# Fitting an antibody to a helix-turn-helix domain

How can a binder cover a surface where oily side chains lie beside charges and exposed backbone? It must bury the hydrophobic groups without leaving the polar ones short of partners. Here the target is a helix-turn-helix domain-containing protein from Alicyclobacillaceae, and the binder is an antibody Fv. All structures and binding outcomes are computer predictions, not measurements.

Target: MTDELLDFKQAAEFLRVSDKVLMKLLQEENVPARKIGNQWRFSKQALINWIAEGNSRDYTKKMRDDT

Starting design: VH: QVQLVQSGAEVKKPGSSVKVSCKASGGTSNRLFISWVRQAPGQGLEWMGWIISILGRTNYAQKFQGRVIITADESSNTAYMELNSLKSEDTAVYYCAKLRVTNEYISGGLDIILTFIWGQGTMVTVSS VL: DIVLTQTPLSLPVSLGDQASISCRSSQSVPESDIENQFHWYLQKPGQSPKLLIYKVSNRASGVPDRFSGSGSGTDFTLKISRVEAEDLGVYFCSQIVLYDSVTFGAGTKLELK

Folding the sequences together gives this model.
């Protein structure tokens, strides 16, 4: 329940940013994310922690490496 | 272990501005998700607004829209609140409060808790 | 804007009394939502507020079991089964809606008769 997964559009809606802004953040700011095939996956919990506390190093690597 | 240390007390005249700083230390991140909350003497807590530093976004309470400016500088781990056109009614203690996110086991499983770490407060006195 | 209405605003007690504080929100608190959460704080004189009860009914670390929170939807209650001297102060309900706002009730001053 606490680790709900979002696709790209859902993540942009959750962060209340445009798709363009989210892509820029993915490129520049170590957003915790996975790329599974051609699709991005985001943890809601990780995104909340990222905006408030910053990344856990282990969580960020885990999310992206599953791509 | 995160601590918020605010700038010192200020005495201001009506019509002037005040800028209060809030420095975060003791954490492993320079993220600043900071609320500003004030409390007039003998009164309740009044949320003024917040900034989410990584998103560059602010939200202000309607009462303060147009008079408050909240900013953050991640490189110095410092947030600021500026209140303009001061009146005697703005005499209050001004708190910064950093959003803290925790995962905790509670009845029914793991959950996300959104709470605050509070600064010590800054007294701003507005008098003629 | 969300409005939290606390009653009473002043609650005079004797030590050992039960105490009950109500808070009503203008916006419902979902039962299981990470973006919309309801908490109680205690503020003692000269201090910053301290978290007392999080997510309606969960005691914060170090909070004695004489404190309990309950409620759902728009109506919430904080109870103290036996008031002790250390419980005196001002109690605030609070609702946080992520990306929108934080709201506080006006406060309930728990004080000796």
């Amino acid at each position: 329940m606490t680790d709900e997964l979002l696709d790209f559009k859902q993540a942009a809606e959750f962060l209340r940013v445009s798709d363009k802004v989210l892509m820029k953040l993915l490129q520049e700011e170590n957003v915790p994310a996975r790329k599974i095939g051609n699709q991005w996956r985001f943890s809601k919990q990780a995104l909340i922690n990222w905006i408030a506390e910053g990344n856990s190093r282990d969580y960020t690597k885990k999310m992206r490496d599953d791509t | 272990q995160v601590q918020l240390v605010q700038s010192g007390a200020e005495v201001k005249k009506p019509g002037s501005s005040v800028k209060v700083s809030c420095k975060a230390s003791g954490g492993t991140s320079n993220r600043l998700f900071i609320s500003w909350v004030r409390q007039a003497p003998g009164q309740g807590l009044e949320w003024m607004g917040w900034i989410i530093s990584i998103l560059g976004r602010t939200n202000y309470a309607q009462k303060f829209q147009g008079r408050v400016i909240i900013t953050a500088d991640e490189s110095s781990n410092t947030a600021y609140m500026e209140l303009n056109s001061l009146k005697s009614e703005d005499t209050a203690v001004y708190y910064c409060a950093k959003l803290r996110v925790t995962n905790e086991y509670i009845s029914g499983g793991l959950d996300i808790i959104l709470t605050f770490i509070w600064g010590q407060g800054t007294m701003v006195t507005v008098s003629s | 804007d969300i409005v939290l209405t606390q009653t009473p605003l002043s609650l005079p007690v004797s030590l050992g009394d039960q105490a009950s504080i109500s808070c009503r929100s203008s916006q419902s608190v979902p039962e299981s939502d990470i973006e919309n959460q309801f908490h109680w704080y205690l503020q003692k004189p000269g201090q910053s507020p301290k978290l007392l009860i999080y997510k309606v009914s969960n005691r914060a670390s170090g909070v004695p079991d004489r404190f309990s929170g309950s409620g759902s939807g728009t109506d919430f209650t904080l109870k103290i089964s036996r008031v002790e001297a250390e419980d005196l102060g001002v109690y605030f309900c609070s609702q946080i809606v992520l990306y929108d706002s934080v709201t506080f009730g006006a406060g309930t001053k728990l004080e000796l008769k």

Numbering is sequential along each chain. Binder residues are marked VH or VL, and all others belong to the target. Each round edits the running best, initially the starting design, and is compared with it.

## The CDR-H3 loop

Q: VH Leu99 only grazes target Ala52 and Glu53. What is the predicted effect of VH Leu99Ile on binding?

A: Neutral: predicted binding is essentially unaltered, and the edit is not kept. Isoleucine grazes the same residues, so branching probably matters little at so light a contact.

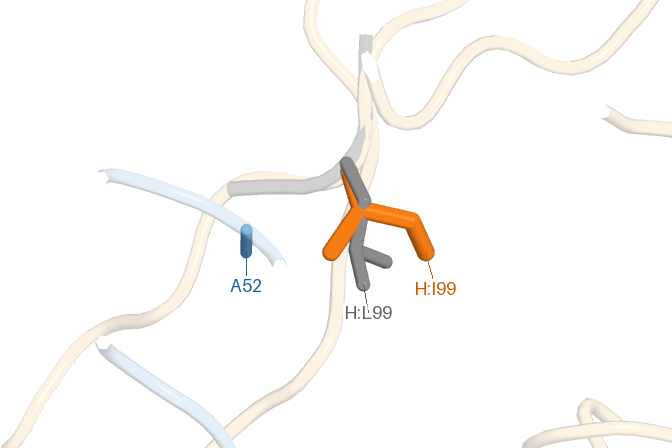
VH Leu99Ile beside Ala52, with the old side chain gray, the new one orange and the target blue. Here and below, any dashes link polar atoms that lie close in one sampled model; a bond that most other predictions lack is treated as absent in the text.

Q: Neither VH Leu110 nor VH Asp111 steadily touches the target. Is binding predicted to be better with VH Leu110Ile and VH Asp111Lys?

A: No, about the same, so neither is kept. Both new residues merely brush Met1, and VH Asn103 loses its hydrogen bond to Gln45. Even a charge reversal seems tolerated at this fringe.

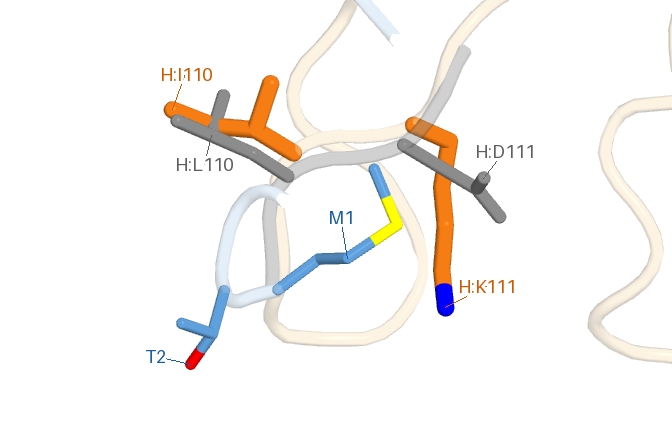
VH Leu110Ile and VH Asp111Lys with Met1 and Thr2.

## Around target Trp50 and Ile51

Q: VH Arg31 hydrogen-bonds to the Trp50 backbone and lies against Glu53 and Gly54, while VH Ile52 grazes Ile51. How does predicted affinity change with VH Arg31Ile and VH Ile52Arg?

A: It falls sharply, and both are dropped. No reliable bound arrangement emerges. Removing a hydrogen-bond donor or placing a charge beside Ile51 could each be responsible.

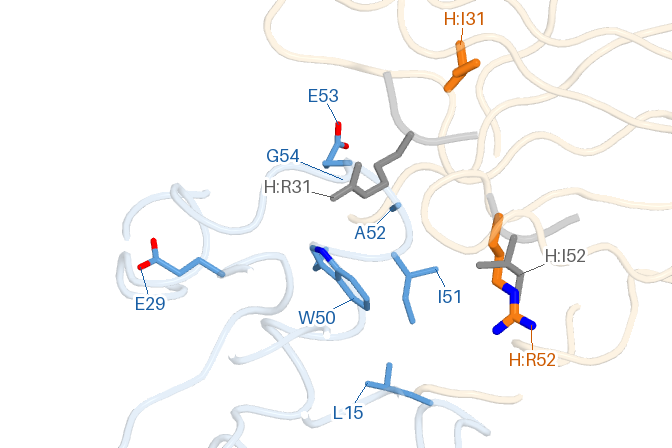
VH Arg31Ile and VH Ile52Arg with Trp50, Ile51, Glu53 and Gly54.

Q: VH Ile54 rests on Glu29, Trp50 and Ile51, and VH Ile112 on Gln45. What effect do VH Ile54Val and VH Ile112Leu have?

A: Favourable: predicted binding improves, making this the running best. Valine keeps the same partners, and leucine reaches Ile48 as well as Gln45. The binder shifts, rearranging hydrogen bonds around Glu53 and losing those to Arg16 and Gln45. A closer hydrophobic fit may explain the gain, but neither edit is tested alone.

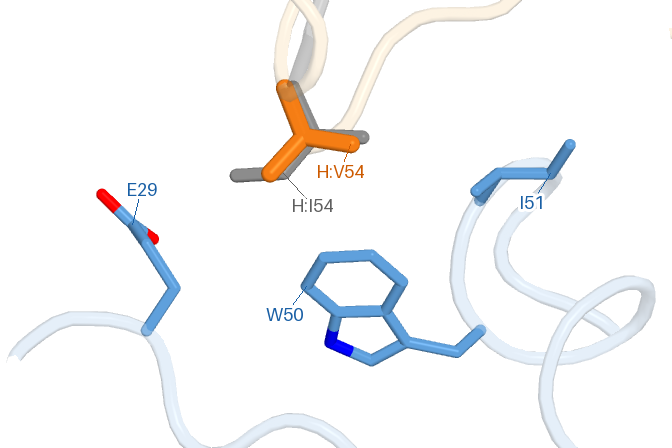
VH Ile54Val with Glu29, Trp50 and Ile51.

Q: VH Leu55 now nestles among Leu15, Val17, Trp50 and Ile51. Is the binder predicted to bind better with VH Leu55Trp?

A: No, far worse, and leucine stays. The complex has no dependable predicted arrangement. The indole is probably too bulky for this hydrophobic pocket.

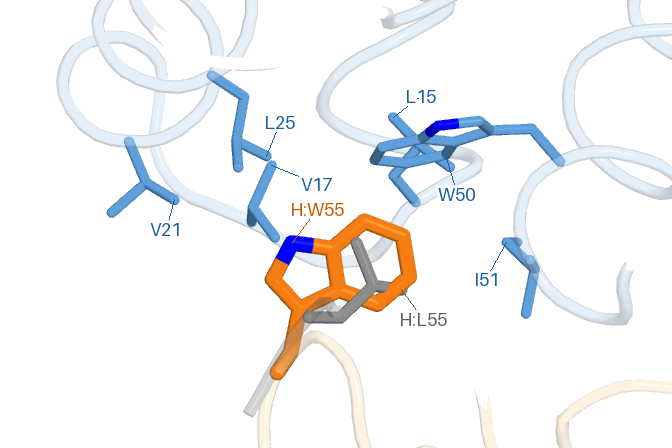
VH Leu55Trp with Leu15, Val17, Trp50 and Ile51.

Q: VH Leu99 now contacts Ala52, and VL Ile34 covers Lys44, Gln45 and Ile48. What happens to predicted affinity with VH Leu99Lys and VL Ile34Val?

A: It falls steeply, so neither is retained. Lysine hardly reaches Ala52, valine keeps only Ile48, and the binder shifts, taking VH Val54 off Glu29 and Ile51. Thinner packing is the likely cost, though the edits cannot be separated.

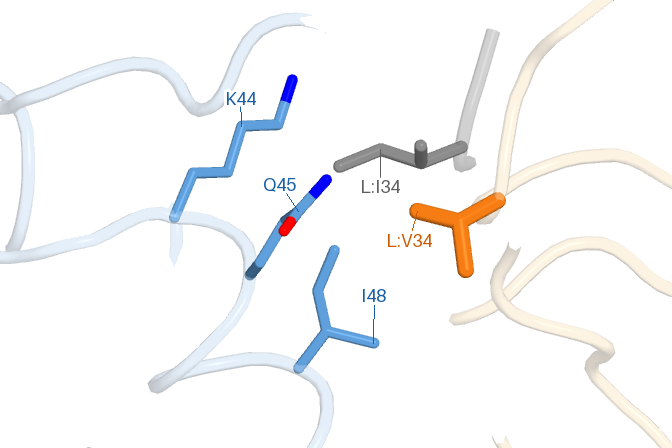
VL Ile34Val with Lys44, Gln45 and Ile48.

Q: VH Arg31 leans on Trp50 and hydrogen-bonds to its backbone, while VH Ile52 meets Ile51. How would you characterise the effect of VH Arg31Gly and VH Ile52Leu?

A: Unfavourable: predicted binding suffers, and the pair is dropped. Leucine still meets Ile51, while glycine makes a backbone hydrogen bond with Glu53. The binder shifts, and VH Thr28 and VH Ser29 lose their bonds to Glu53. Glycine plausibly cannot replace arginine's hold on Trp50, although leucine may contribute.

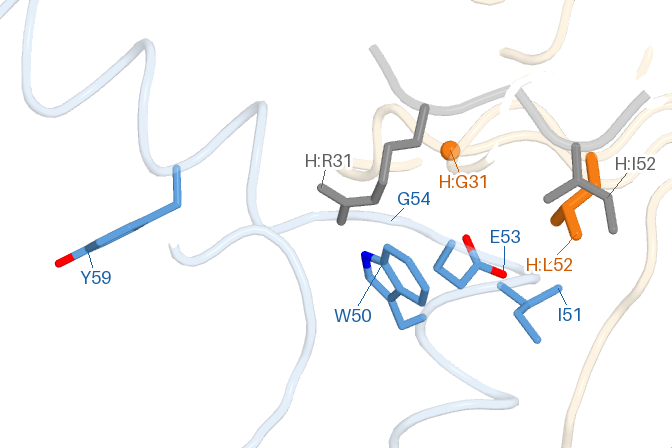
VH Arg31Gly and VH Ile52Leu with Trp50, Ile51 and Glu53.

Q: VH Arg57 hydrogen-bonds to the Leu15 backbone and lies against Arg16. Does VH Arg57Gln give better predicted binding?

A: Yes, better, and it joins the running best. Glutamine bonds to the backbones of both Leu15 and Arg16, and VH Arg31 gains a salt bridge with Glu29. The neutral amide probably helps by keeping hydrogen bonding while removing repulsion between the arginines.

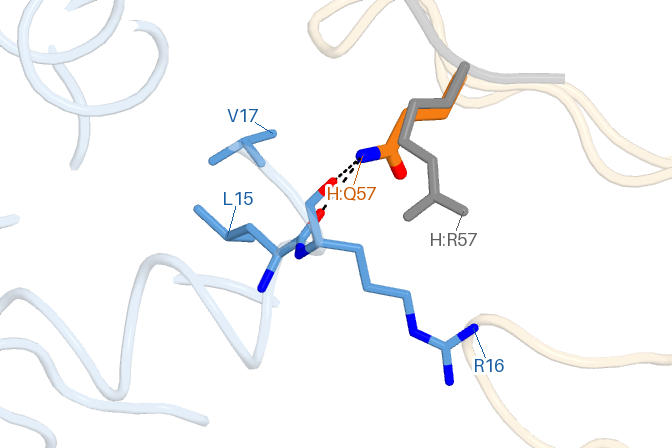
VH Arg57Gln with Leu15, Arg16 and Val17.

Q: VH Leu55 touches Leu15, Trp50 and Ile51. VL Tyr99 covers Phe14, Leu15, Arg16 and Ile51, and its backbone bonds to Arg16. How does predicted affinity respond to VH Leu55Val and VL Tyr99Ile?

A: It falls, and both are discarded. Valine touches Val17 and Trp50, while isoleucine keeps Phe14, Leu15 and Arg16. Neither reaches Ile51, a loss that may outweigh a new salt bridge between VL Asp100 and Arg16.

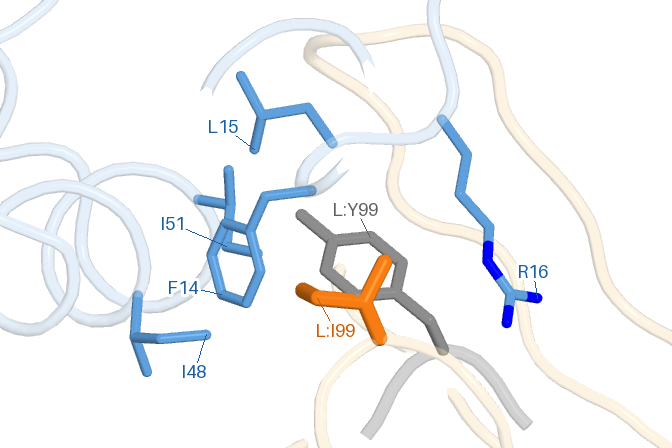
VL Tyr99Ile with Phe14, Leu15, Arg16 and Ile51.

Q: VH Val54 sits against Glu29, Trp50 and Ile51. What is the effect of VH Val54Gly?

A: Strongly unfavourable: predicted binding suffers badly, so valine stays. Glycine makes no lasting contact, VH Leu55 leaves Ile51, and the VH Arg31 salt bridge to Glu29 disappears. A branched side chain here seems to support its neighbours as well as cover the target.

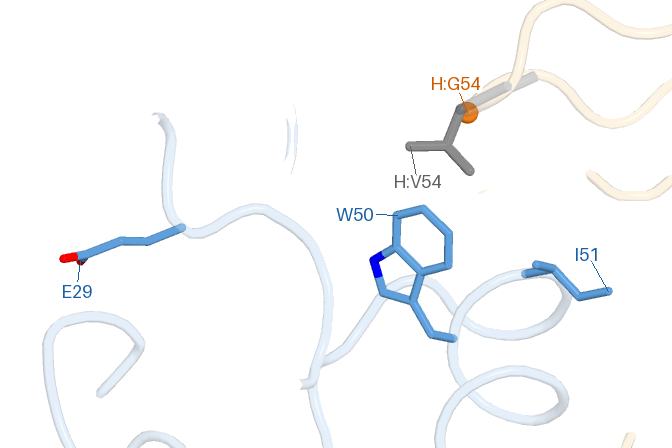
VH Val54Gly with Glu29, Trp50 and Ile51.

Q: With VH Leu55 contacting Leu15, Trp50 and Ile51, is VH Leu55Phe predicted to bind better?

A: No, much worse, and it is not kept. The ring adds Val17 and Leu25 but gives up Ile51, and VH Arg31 loses its salt bridge. Shape apparently matters more here than added hydrophobic surface.

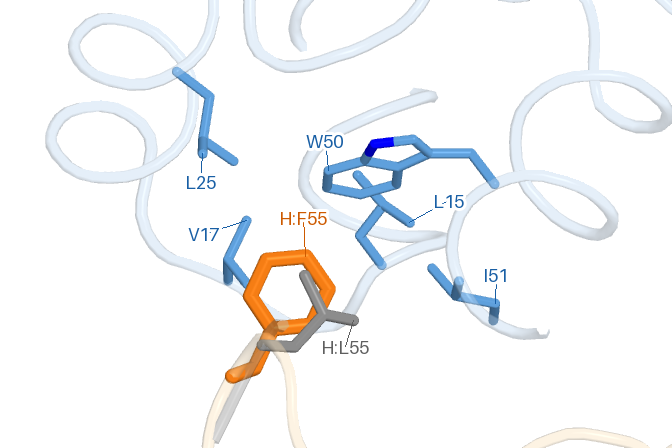
VH Leu55Phe with Leu15, Val17, Leu25, Trp50 and Ile51.

## CDR-H3 and the VL loops

Q: VH Leu114 just brushes Ile48. What change in predicted affinity results from VH Leu114Phe?

A: It falls, so leucine remains. Phenylalanine settles on Ile48 and VH Arg100 gains a salt bridge with Glu53, but VH Leu99 leaves Ala52 and VL Ile34 leaves Gln45. The ring may crowd its neighbours, though these mixed changes give no clear explanation.

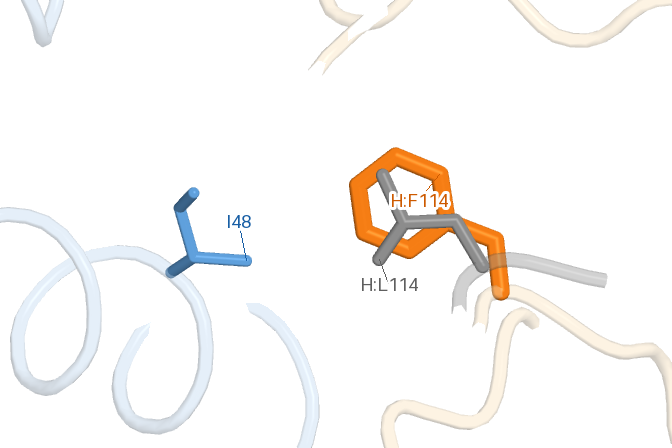
VH Leu114Phe beside Ile48.

Q: VL Val29 has no stable target contact, while VL Tyr99 covers Phe14, Leu15, Arg16 and Ile51, with a backbone bond to Arg16. What effect do VL Val29Ile and VL Tyr99Phe have?

A: Favourable: predicted binding improves, and both enter the running best. Isoleucine stays clear of the target, and phenylalanine keeps the packing without the backbone bond. The contacts do not explain the gain. Shedding a hydroxyl may suit this oily patch, or isoleucine may steady its own loop.

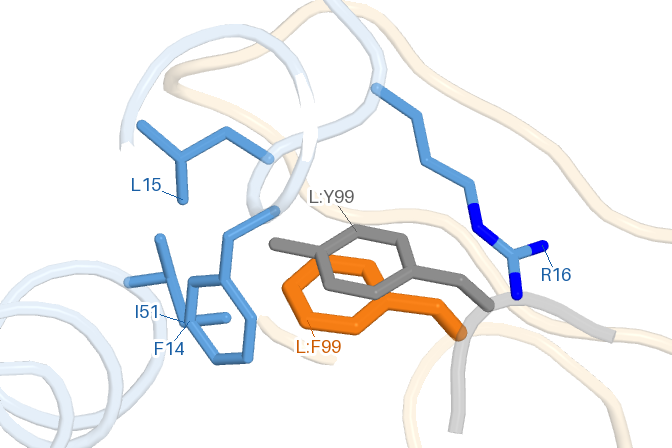
VL Tyr99Phe with Phe14, Leu15, Arg16 and Ile51.

## CDR-H2 and CDR-H3 together

Q: VH Leu55 meets Leu15, Trp50 and Ile51, and VH Asn103 now hydrogen-bonds to Asn49. Is predicted binding better with VH Leu55Val and VH Asn103His?

A: No, worse, and neither is kept. Valine again trades Leu15 and Ile51 for Val17, histidine only skims Asn49, and packing on Gln45 thins. The shorter side chain or the lost hydrogen bond could each account for this.

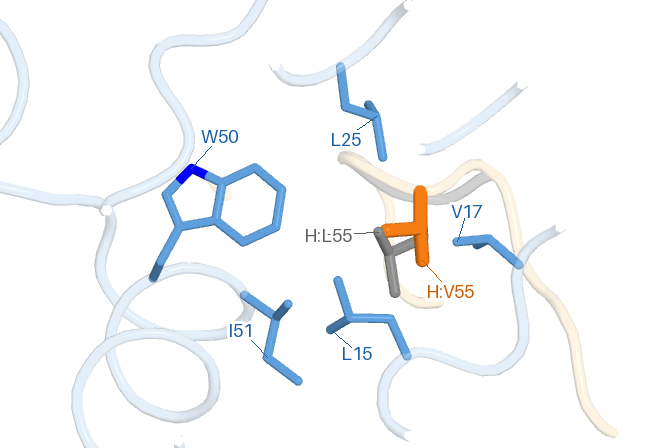
VH Leu55Val with Leu15, Val17, Trp50 and Ile51.

Q: VH Leu55 keeps those same partners, and VH Arg100 grazes Glu53. How does predicted affinity change with VH Leu55Tyr and VH Arg100Tyr?

A: It falls, and both are dropped. VH Tyr55 bonds to the Leu15 backbone and touches Leu15, Val17 and Trp50, but misses Ile51. VH Tyr100 lies on Glu53 and Gly54, while VH Arg31 loses Glu29. The new contacts may only partly offset a poorly fitting ring.

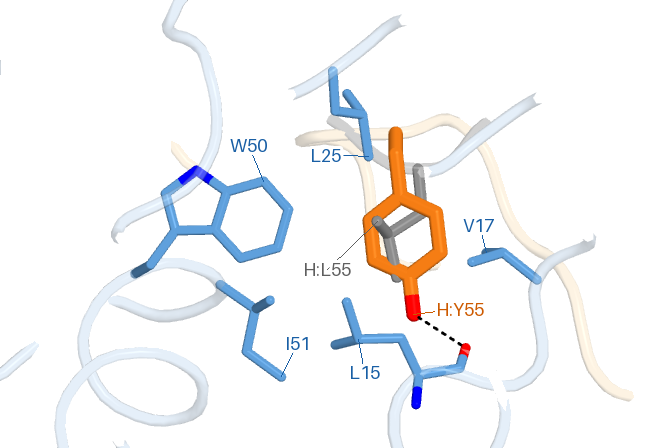
VH Leu55Tyr with Leu15, Val17, Trp50 and Ile51.

## The whole interface

The best design overall carries VH Ile54Val, VH Arg57Gln, VH Ile112Leu, VL Val29Ile and VL Tyr99Phe. It is predicted to bind far better than the starting design, with a confidently modelled interface.

Final design: VH: QVQLVQSGAEVKKPGSSVKVSCKASGGTSNRLFISWVRQAPGQGLEWMGWIISVLGQTNYAQKFQGRVIITADESSNTAYMELNSLKSEDTAVYYCAKLRVTNEYISGGLDLILTFIWGQGTMVTVSS VL: DIVLTQTPLSLPVSLGDQASISCRSSQSIPESDIENQFHWYLQKPGQSPKLLIYKVSNRASGVPDRFSGSGSGTDFTLKISRVEAEDLGVYFCSQIVLFDSVTFGAGTKLELK

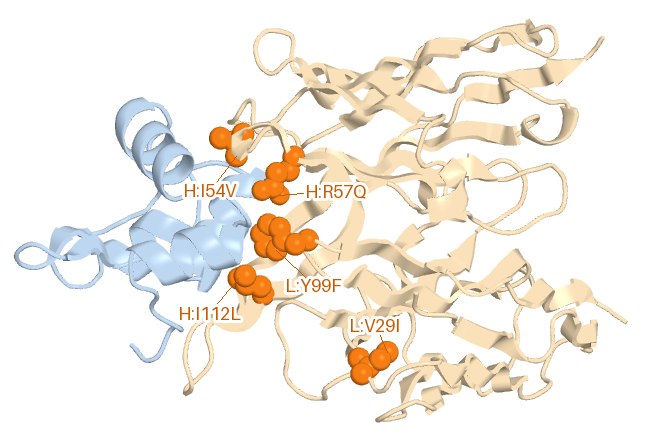
The final complex, with the target pale blue, the binder pale orange and the changed side chains as orange spheres.

The predictions favor close-fitting hydrophobic cover around Leu15, Trp50 and Ile51, supplied by a small branched residue at VH 54, leucine at VH 55 and an aromatic ring at VL 99. Aliphatic side chains at VH 112 and VL 34 cover Gln45 and Ile48. Around this core, the favored design places neutral glutamine at VH 57 beside Arg16 and pairs opposite charges: VH Arg31 with Glu29, VH Lys98 with Glu53, and VL Glu35 with Lys44.

The predictions argue against rings at VH 55 or VH 114, glycine at VH 54, and a positive charge at VH 57. Less certainly, since those edits come in pairs, they also disfavor shortening VH Leu55, replacing VH Arg31 or otherwise uncovering Ile51.